# Stepwise mutation of a minibinder against ribosomal protein S1

The target is small subunit ribosomal protein S1 from Sinosporangium album, possibly a single domain of it.

Target sequence: MVKKRKSETVIEFLGTLEPGQVRQGVVTSIERFGVFVDLGGADGLVNAAELTWRHFDDWSEIVEVGQEVVVMVLDVDLDRERLSLSLKALQADPLVEIARTRLGDVVTGPVTRVVPFGAFVAVAEGVEGLIHVSHFPMGRLPAEGRSLTFRIREINLIHRRVRLDLVQVNGQRH

Starting binder sequence: MSELERVEKEFREKMPEPLVPVAMAIARRFGIKSFEELLEKIPNMTNNEWWDVAEDMKEEEKQ

Structure prediction before any mutation:
């Protein structure tokens, strides 16, 4: 009876995987670059860009060690014994939902960041849109956190852009 | 100040503090010299490049 080396067993398991497959796994560690998930035969990496559609500063808010998760296989590199996974691929894309149901709607949300060409605002969880600077009186951009009312004018799903028309700047007095 | 110190200062000014270590690991591996270059690199990073950064950072933890 020939006992296989640990790396040979891992390579055999990786050989059963292909991109696009959906597998269950367990989170084994949370790191600054992403999360490792054990699929029962190999660990895979969910890199930072593949964790969620939402904006976040800390991965521990999204998953915890020991949590059972469902992932999609992104890539299997047999030569390097690397398995790359996605959590985000199995989550509802919030931009698609907004495009289907809310195009043309008037929405209220806070300014999330300001750039020279406009103000980004929160349209919904995980979705920002841009109001171009030309929409603001005298070209004066609002402060971060300021509440604005805006119309969802255009959504580009390929480039993931949401263009907004300013309806009004909402007041918040001290 | 060294190039990496300047890059790190810019990153601390422009991004959340918990993300700075991974941004610096990317900058060291790929020769990123500015926040603008970082923002161009991240969406174009391959799965193997992310793995390379992961391995770099784990090796740094041993030191």
């Amino acid at each position: 009876m020939v006992k296989k080396r640990k790396s040979e067993t891992v390579i055999e398991f990786l050989g059963t995987l292909e991109p696009g497959q959906v597998r269950q796994g367990v989170v084994t560690s949370i790191e600054r670059f992403g999360v490792f998930v054990d699929l029962g035969g190999a660990d895979g990496l969910v890199n930072a860009a593949e964790l969620t559609w939402r904006h976040f500063d800390d991965w521990s808010e999204i998953v915890e060690v020991g949590q059972e998760v469902v992932v999609m296989v992104l890539d299997v590199d047999l030569d390097r014994e690397r398995l790359s996974l996605s959590l985000k691929a199995l989550q509802a894309d919030p931009l698609v939902e907004i495009a289907r149901t809310r195009l043309g709607d008037v929405v209220t949300g806070p300014v999330t960041r300001v750039v020279p060409f406009g103000a980004f605002v929160a349209v919904a969880e995980g979705v920002e849109g841009l109001i171009h600077v030309s929409h603001f009186p005298m070209g004066r951009l609002p402060a971060e956190g300021r509440s604005l009312t805006f119309r969802i004018r255009e959504i580009n799903l390929i480039h993931r852009r949401v263009r907004l028309d300013l309806v009004q700047v909402n007041g918040q007095r001290h | 100040m060294s190039e990496l110190e300047r890059v790190e200062k810019e990153f601390r000014e422009k991004m959340p503090e918990p993300l700075v270590p991974v941004a610096m690991a990317i900058a060291r591996r790929f020769g990123i010299k500015s926040f603008e270059e970082l923002l161009e690199k991240i969406p174009n990073m391959t799965n193997n490049e992310w793995w390379d950064v992961a391995e770099d950072m784990k090796e740094e933890e041993k030191q």

All structures and outcomes here come from a structural model: they are plausible predictions, not measurements.

## The contacts around target Arg82, Arg32 and Phe33

Step 1 makes D52E in the starting design, our first template. Binder Asp52, in helix 4, forms a salt bridge with target Arg82. Predicted affinity decreases. Glu52 keeps the charge but only grazes Arg82, so the extra methylene probably carries the carboxylate out of position.

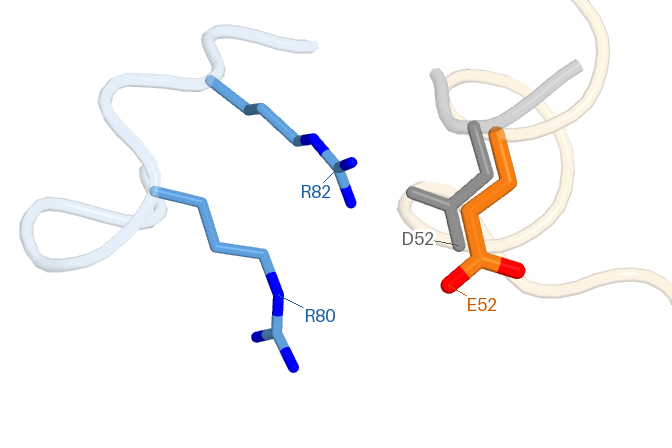
D52E beside target Arg80 and Arg82, with the old side chain in gray, the new one in orange and target residues in blue. Throughout, dashed lines are the polar contacts of just the one model drawn; the text goes by what most predictions agree on, which may be fewer bonds.

Step 2 is P18R+E61M. Binder Pro18, in helix 2, brushes target Arg32 and Asp57, while Glu61, in helix 4, lies near the like-charged target Glu31. The score is essentially unchanged, so the template stays. Arg18 gains a salt bridge to target Asp58 and backbone-mediated hydrogen bonds with Arg32 and Asp57, while Met61 hardly reaches Glu31. Either these changes matter little or they cancel.

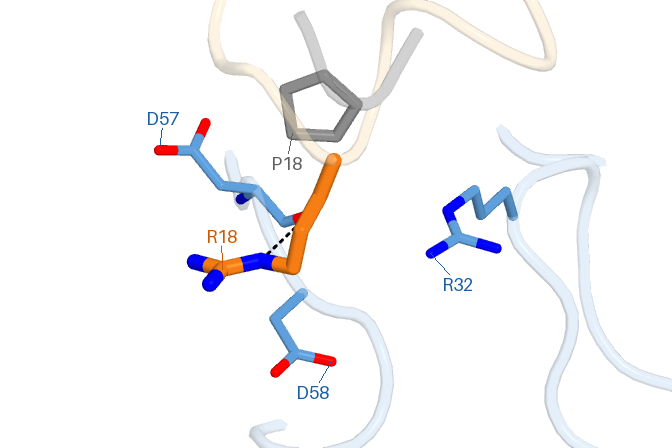
P18R with target Arg32, Asp57 and Asp58.

Step 3, P18A+V22R, changes the same lightly engaged proline along with binder Val22, which rests against target Phe33. The calculation strongly disfavors the pair and cannot place the binder reliably. A long cation may suit neither Phe33 nor the neighboring Arg32, but the two mutations cannot be separated.

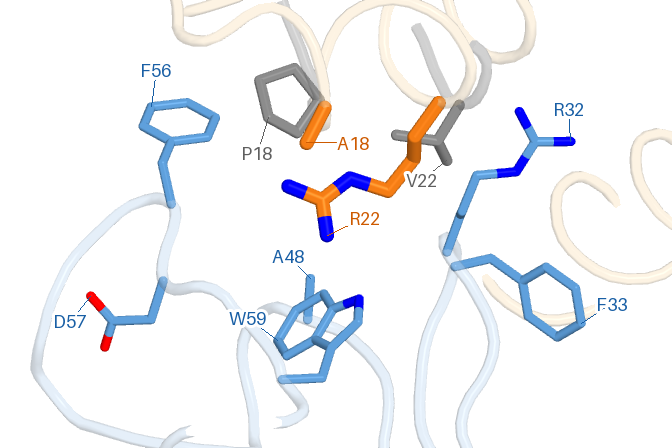
P18A+V22R near target Arg32, Phe33 and Asp57.

Step 4 tries K58Y. Binder Lys58 both pairs with target Glu31 and leans on Phe33. The variant is inferior by the score. Tyr58 keeps the Phe33 contact but loses the salt bridge. Elsewhere, binder Val22 and Ile42 pick up target Arg32 and Trp53, and Pro16 leaves target Asp57. Lysine likely fits because it offers both a hydrocarbon stem and a positive tip.

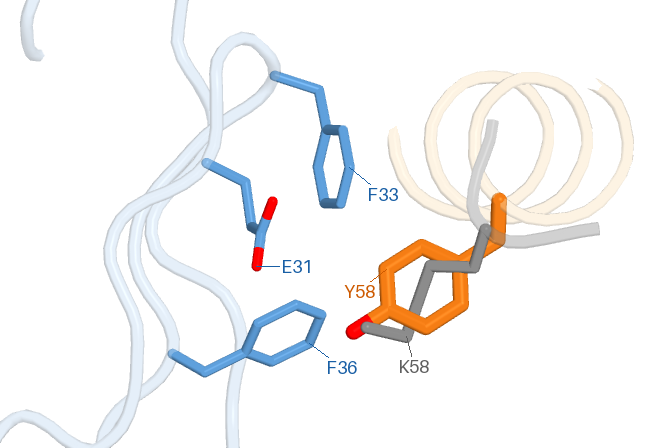
K58Y with target Glu31, Phe33 and Phe36.

## The middle of binder helix 4

Step 5 is W50Y+D52E. Binder Trp50 lies against target Asn47 and Ala48, and Asp52 pairs with Arg82. The predicted loss is large, with no dependable binding mode. D52E alone was milder, which suggests that replacing the tryptophan adds to the damage.

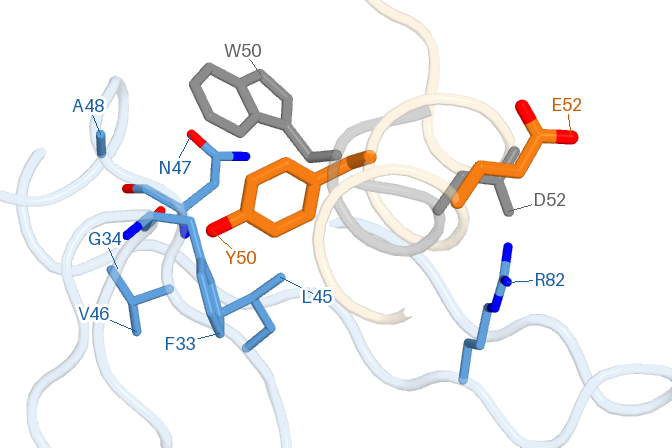
W50Y+D52E laid onto the template's pose, near target Asn47, Ala48 and Arg82.

Step 6 tests W51F. Binder Trp51 nestles among target Phe36, Leu45, Arg82 and Leu83, and hydrogen bonds to Ser84 and the Leu83 backbone. Predicted affinity decreases sharply, and the complex becomes uncertain. Phenylalanine is smaller and has no ring NH, so it probably sacrifices both packing and polar anchoring.

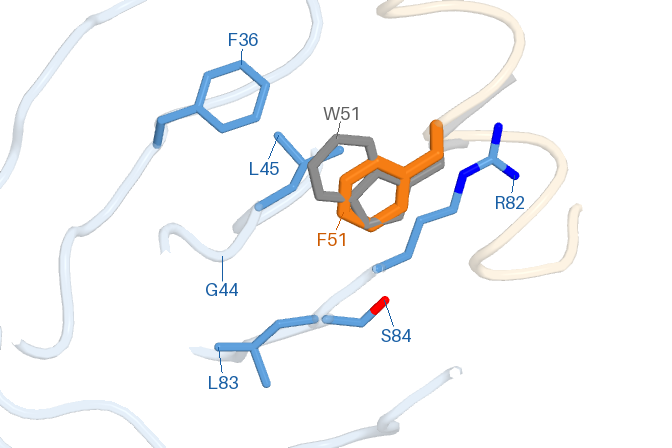
W51F among target Phe36, Leu45, Arg82, Leu83 and Ser84.

Step 7, W50L, puts an aliphatic side chain where the indole covers target Asn47 and Ala48. This is expected to reduce affinity greatly, and the model finds no convincing arrangement. Hydrophobicity alone is apparently not enough.

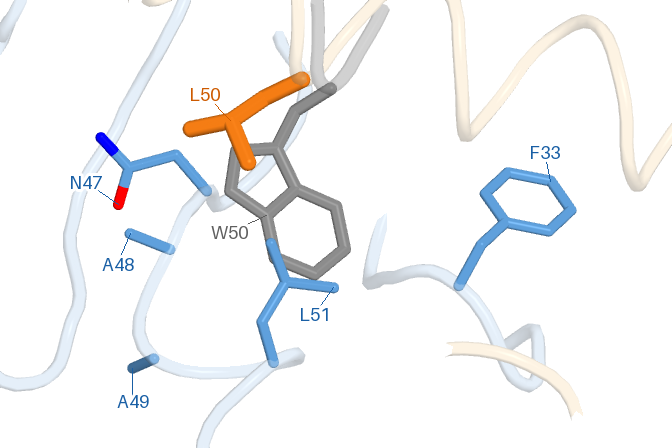
W50L with target Asn47, Ala48 and Ala49.

Step 8, W50F, offers that same target patch a single aromatic ring in place of the indole. It is far inferior by the score, again without a trustworthy pose. Since leucine, phenylalanine and tyrosine (the last with D52E) all fare badly, the breadth of the indole is probably what counts.

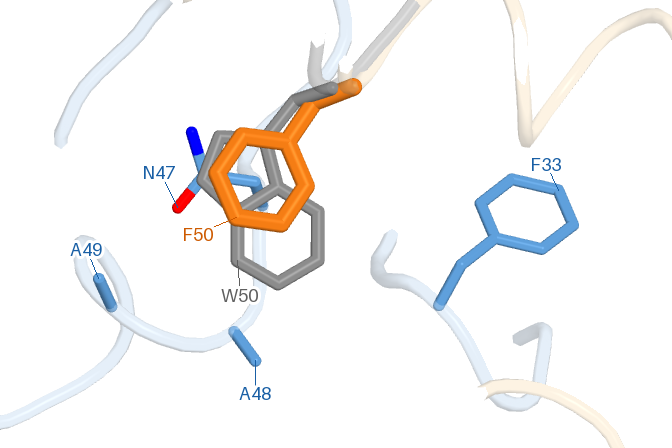
W50F facing target Phe33, Asn47 and Ala48.

Step 9 is E55P, at another binder salt bridge to target Arg82. The result is a large predicted loss, with the docking unresolved. Proline removes the charge and, lacking a backbone NH, likely disrupts the helix that carries most of the interface.

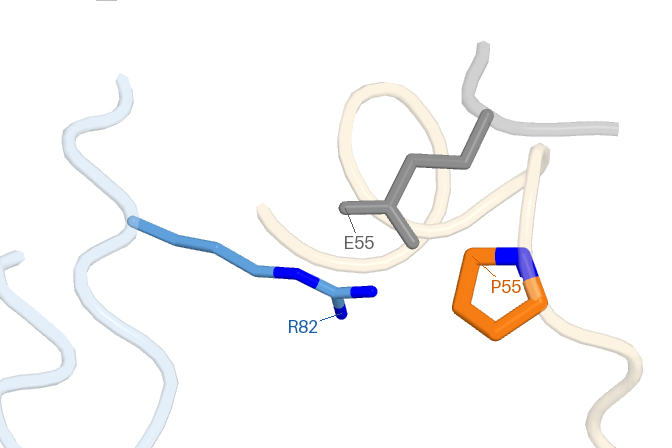
E55P laid onto the template's pose, beside target Arg82.

Step 10 makes W51M+A54I, replacing the tryptophan by target Leu83 and the alanine that sits against target Phe33. The pair is heavily disfavored by the calculation, and no clear complex emerges. Methionine cannot reproduce the indole's shape or NH, which may be explanation enough; the effect of Ile54 is unknown.

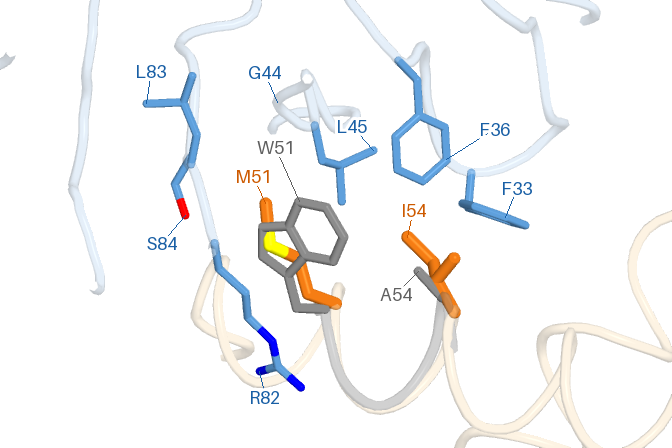
W51M+A54I with target Phe33, Phe36, Leu45 and Leu83.

## The ends of helix 4 and the target Arg32 loop

Step 11 tries N47F. Binder Asn47, at the start of helix 4, touches target Asp75 and Ser84. Predicted affinity decreases steeply, and the binder's placement is unreliable. A bulky ring may simply not fit against these target strands.

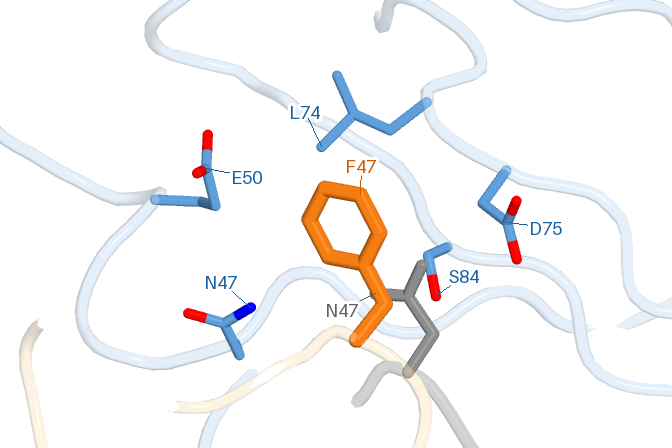
N47F near target Leu74, Asp75 and Ser84.

Step 12 is P21K, where the binder's proline contacts target Arg32. The mutation is expected to reduce affinity. Lys21 still touches Arg32 but brings a like charge to it. That repulsion probably outweighs new contacts from binder Val22 to Arg32 and from Trp51 to target Gly44.

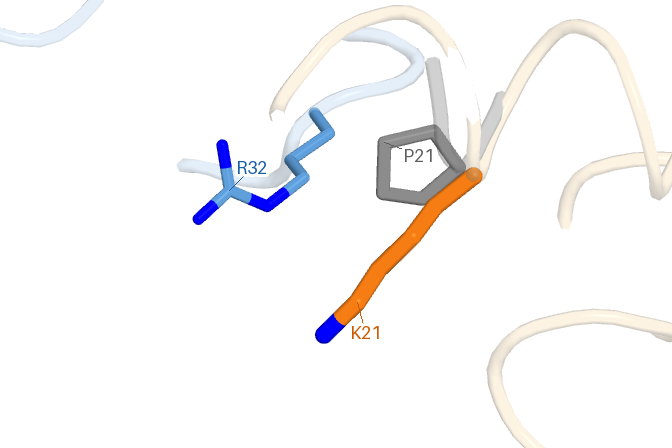
P21K beside target Arg32.

Step 13 tests N48W. Binder Asn48 hydrogen bonds to target Asp77 and Arg82, also engages Arg82 through the backbone, and touches Arg80. The variant scores far below the template and has no well-defined pose. A small amide that both donates and accepts hydrogen bonds suits this charged patch, whereas an indole likely crowds it.

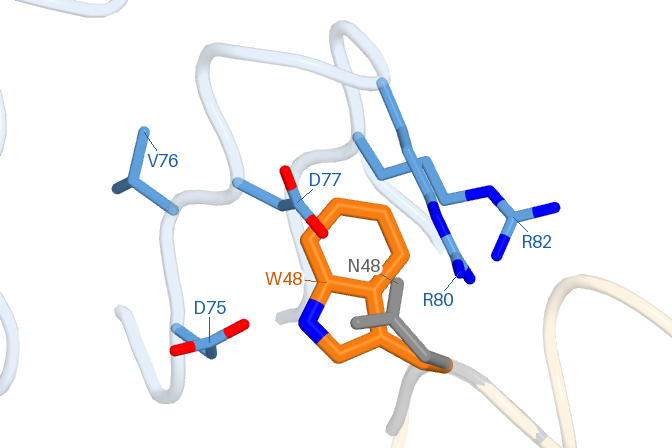
N48W laid onto the template's pose, near target Asp77, Arg80 and Arg82.

Step 14, E61V, removes the binder's negative charge near target Glu31. The calculation disfavors it. Val61 makes no lasting target contact, and the contacts do not explain the drop. Valine's low helix propensity may contribute, which would also fit the neutral result with methionine in step 2.

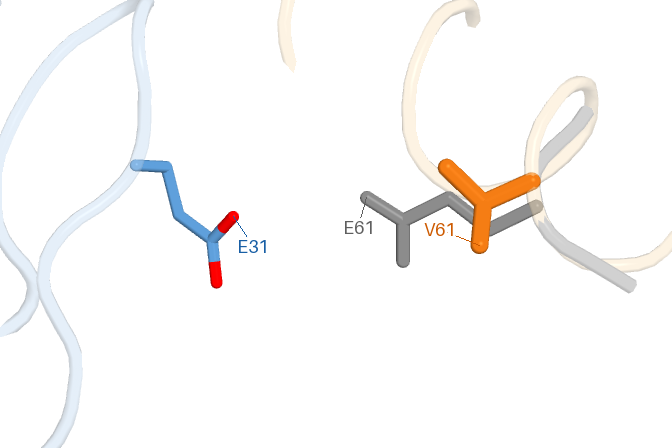
E61V with target Glu31.

Step 15 is E55K, reversing a binder charge that pairs with target Arg82. It brings a predicted loss. Lys55 now faces a like charge, the probable cause. Binder Asn47 also loses target Asp75, while Val22 and Trp51 gain target Arg32 and Gly44. The penalty is smaller than with proline, perhaps because lysine preserves the helix.

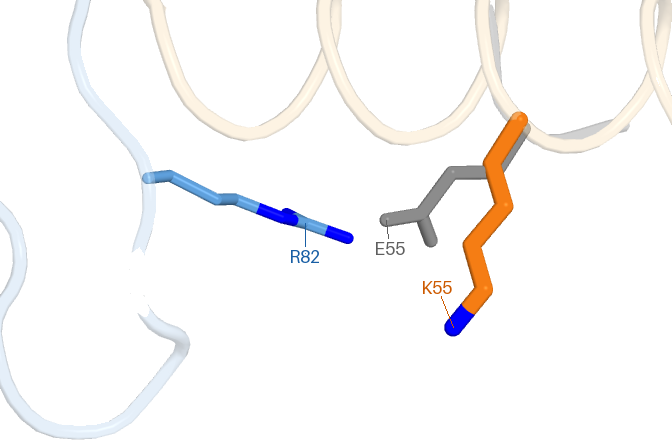
E55K beside target Arg82.

Step 16 makes P21G+A54F at the binder's contacts with target Arg32 and Phe33, respectively. Affinity is expected to fall greatly, and the model cannot settle on a complex. Phe54 may collide with Phe33, and Gly21 may loosen helix 2, but neither is tested alone.

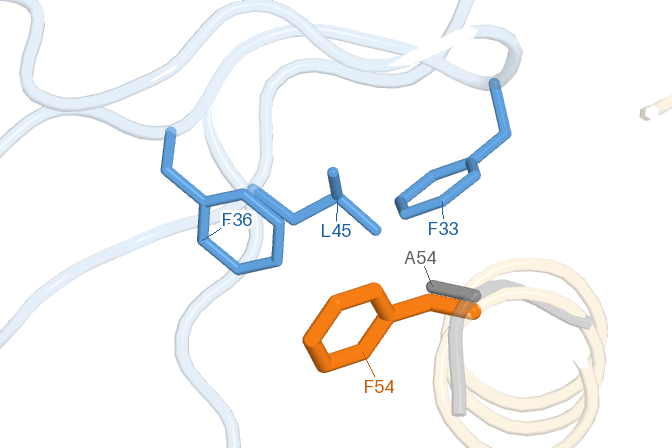
A54F among target Phe33, Phe36 and Leu45.

Step 17 is P18G+L19E. Binder Pro18 skims target Arg32 and Asp57, and Leu19 rests on target Trp59. Predicted affinity increases, and this variant becomes the template. The Gly18 backbone hydrogen bonds to Arg32, while Glu19 gives up Trp59 and sits near the like-charged Asp57. Binder Val22 gains Arg32, Asp52 adds a salt bridge to target Arg80, and Pro16 leaves Asp57. Helix 2 may settle better against the Arg32 loop, though neither mutation can be credited alone.

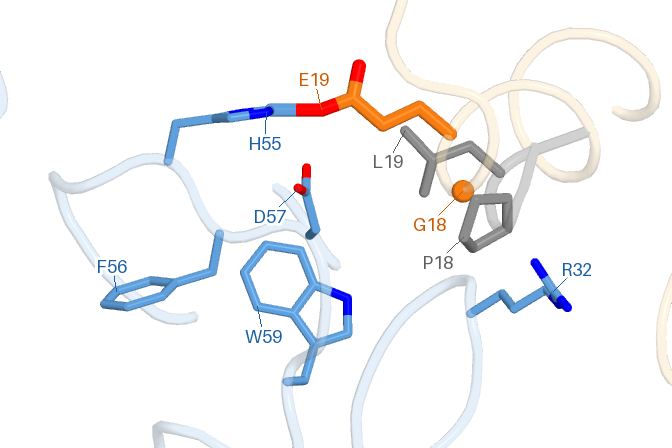
P18G+L19E near target Arg32, Asp57 and Trp59.

## Target Arg80, Arg82 and the neighboring strands

Step 18 tries D52T in the new template, where binder Asp52 bridges to both target Arg80 and Arg82. It is inferior by the score. Thr52 keeps only a hydrogen bond to Arg82, although binder Trp51 gains target Gly44. Taken with D52E, this suggests the position needs both aspartate's charge and its short reach.

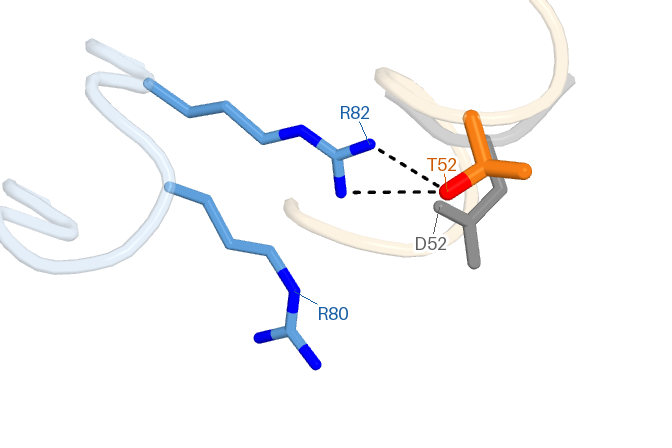
D52T with target Arg80 and Arg82.

Step 19 is N47P. In this template, binder Asn47 touches target Leu74, Asp75 and Ser84. The mutation is favored by the calculation and is carried forward. Pro47 keeps Leu74 and Asp75 and lets go of Ser84. Proline is compact, unlike the phenylalanine tried here, and often suits a helix's first turn, so it may stiffen helix 4 while presenting a nonpolar face to Leu74.

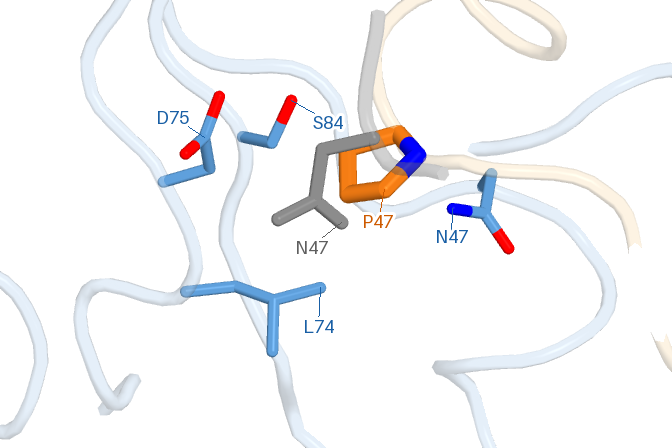
N47P against target Leu74, Asp75 and Ser84.

## What this target wants from a binder

The best design carries P18G+L19E+N47P. It is far superior to the start by the score, and its interface is confidently modelled.

Final binder sequence: MSELERVEKEFREKMPEGEVPVAMAIARRFGIKSFEELLEKIPNMTPNEWWDVAEDMKEEEKQ

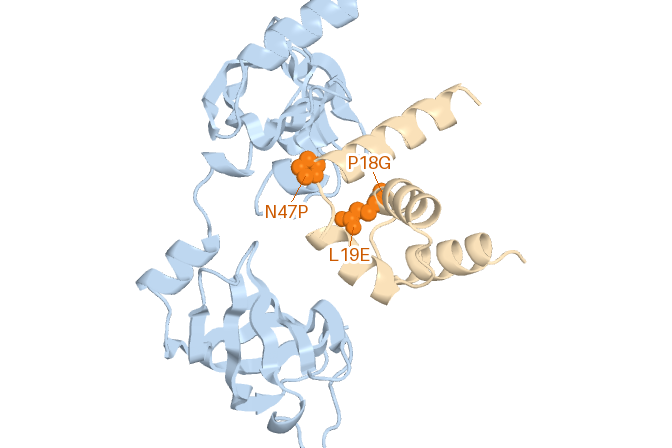
The final complex, with the target in pale blue, the binder in pale orange and side chains that differ from the start as orange spheres.

The predictions favor an interface built on helix 4, with two tryptophans: binder Trp50 over target Asn47, Ala48 and Ala49, and Trp51 against target Phe36, Leu45 and Leu83. Every replacement tried for either brings a large predicted loss.

Around target Arg82, they favor binder Asn48 for hydrogen bonding, a short acid at 52 and an acid at 55. Lys58 complements target Glu31 and joins Val22, Ala54 and Met57 around target Phe33. Keeping 22 and 54 small looks prudent, though larger residues there were tested only in pairs. Proline is favored at binder 47 and preferred to lysine at 21, while Gly18 and Glu19 are supported only together.

The calculations argue against bulky aromatics at binder 47 and 48, proline within helix 4 at 55, and lysine at 21 or 55, facing the target's arginines. Not every like-charge contact needs removing, however: binder Glu19 and Glu61 both remain near target acids in the best design.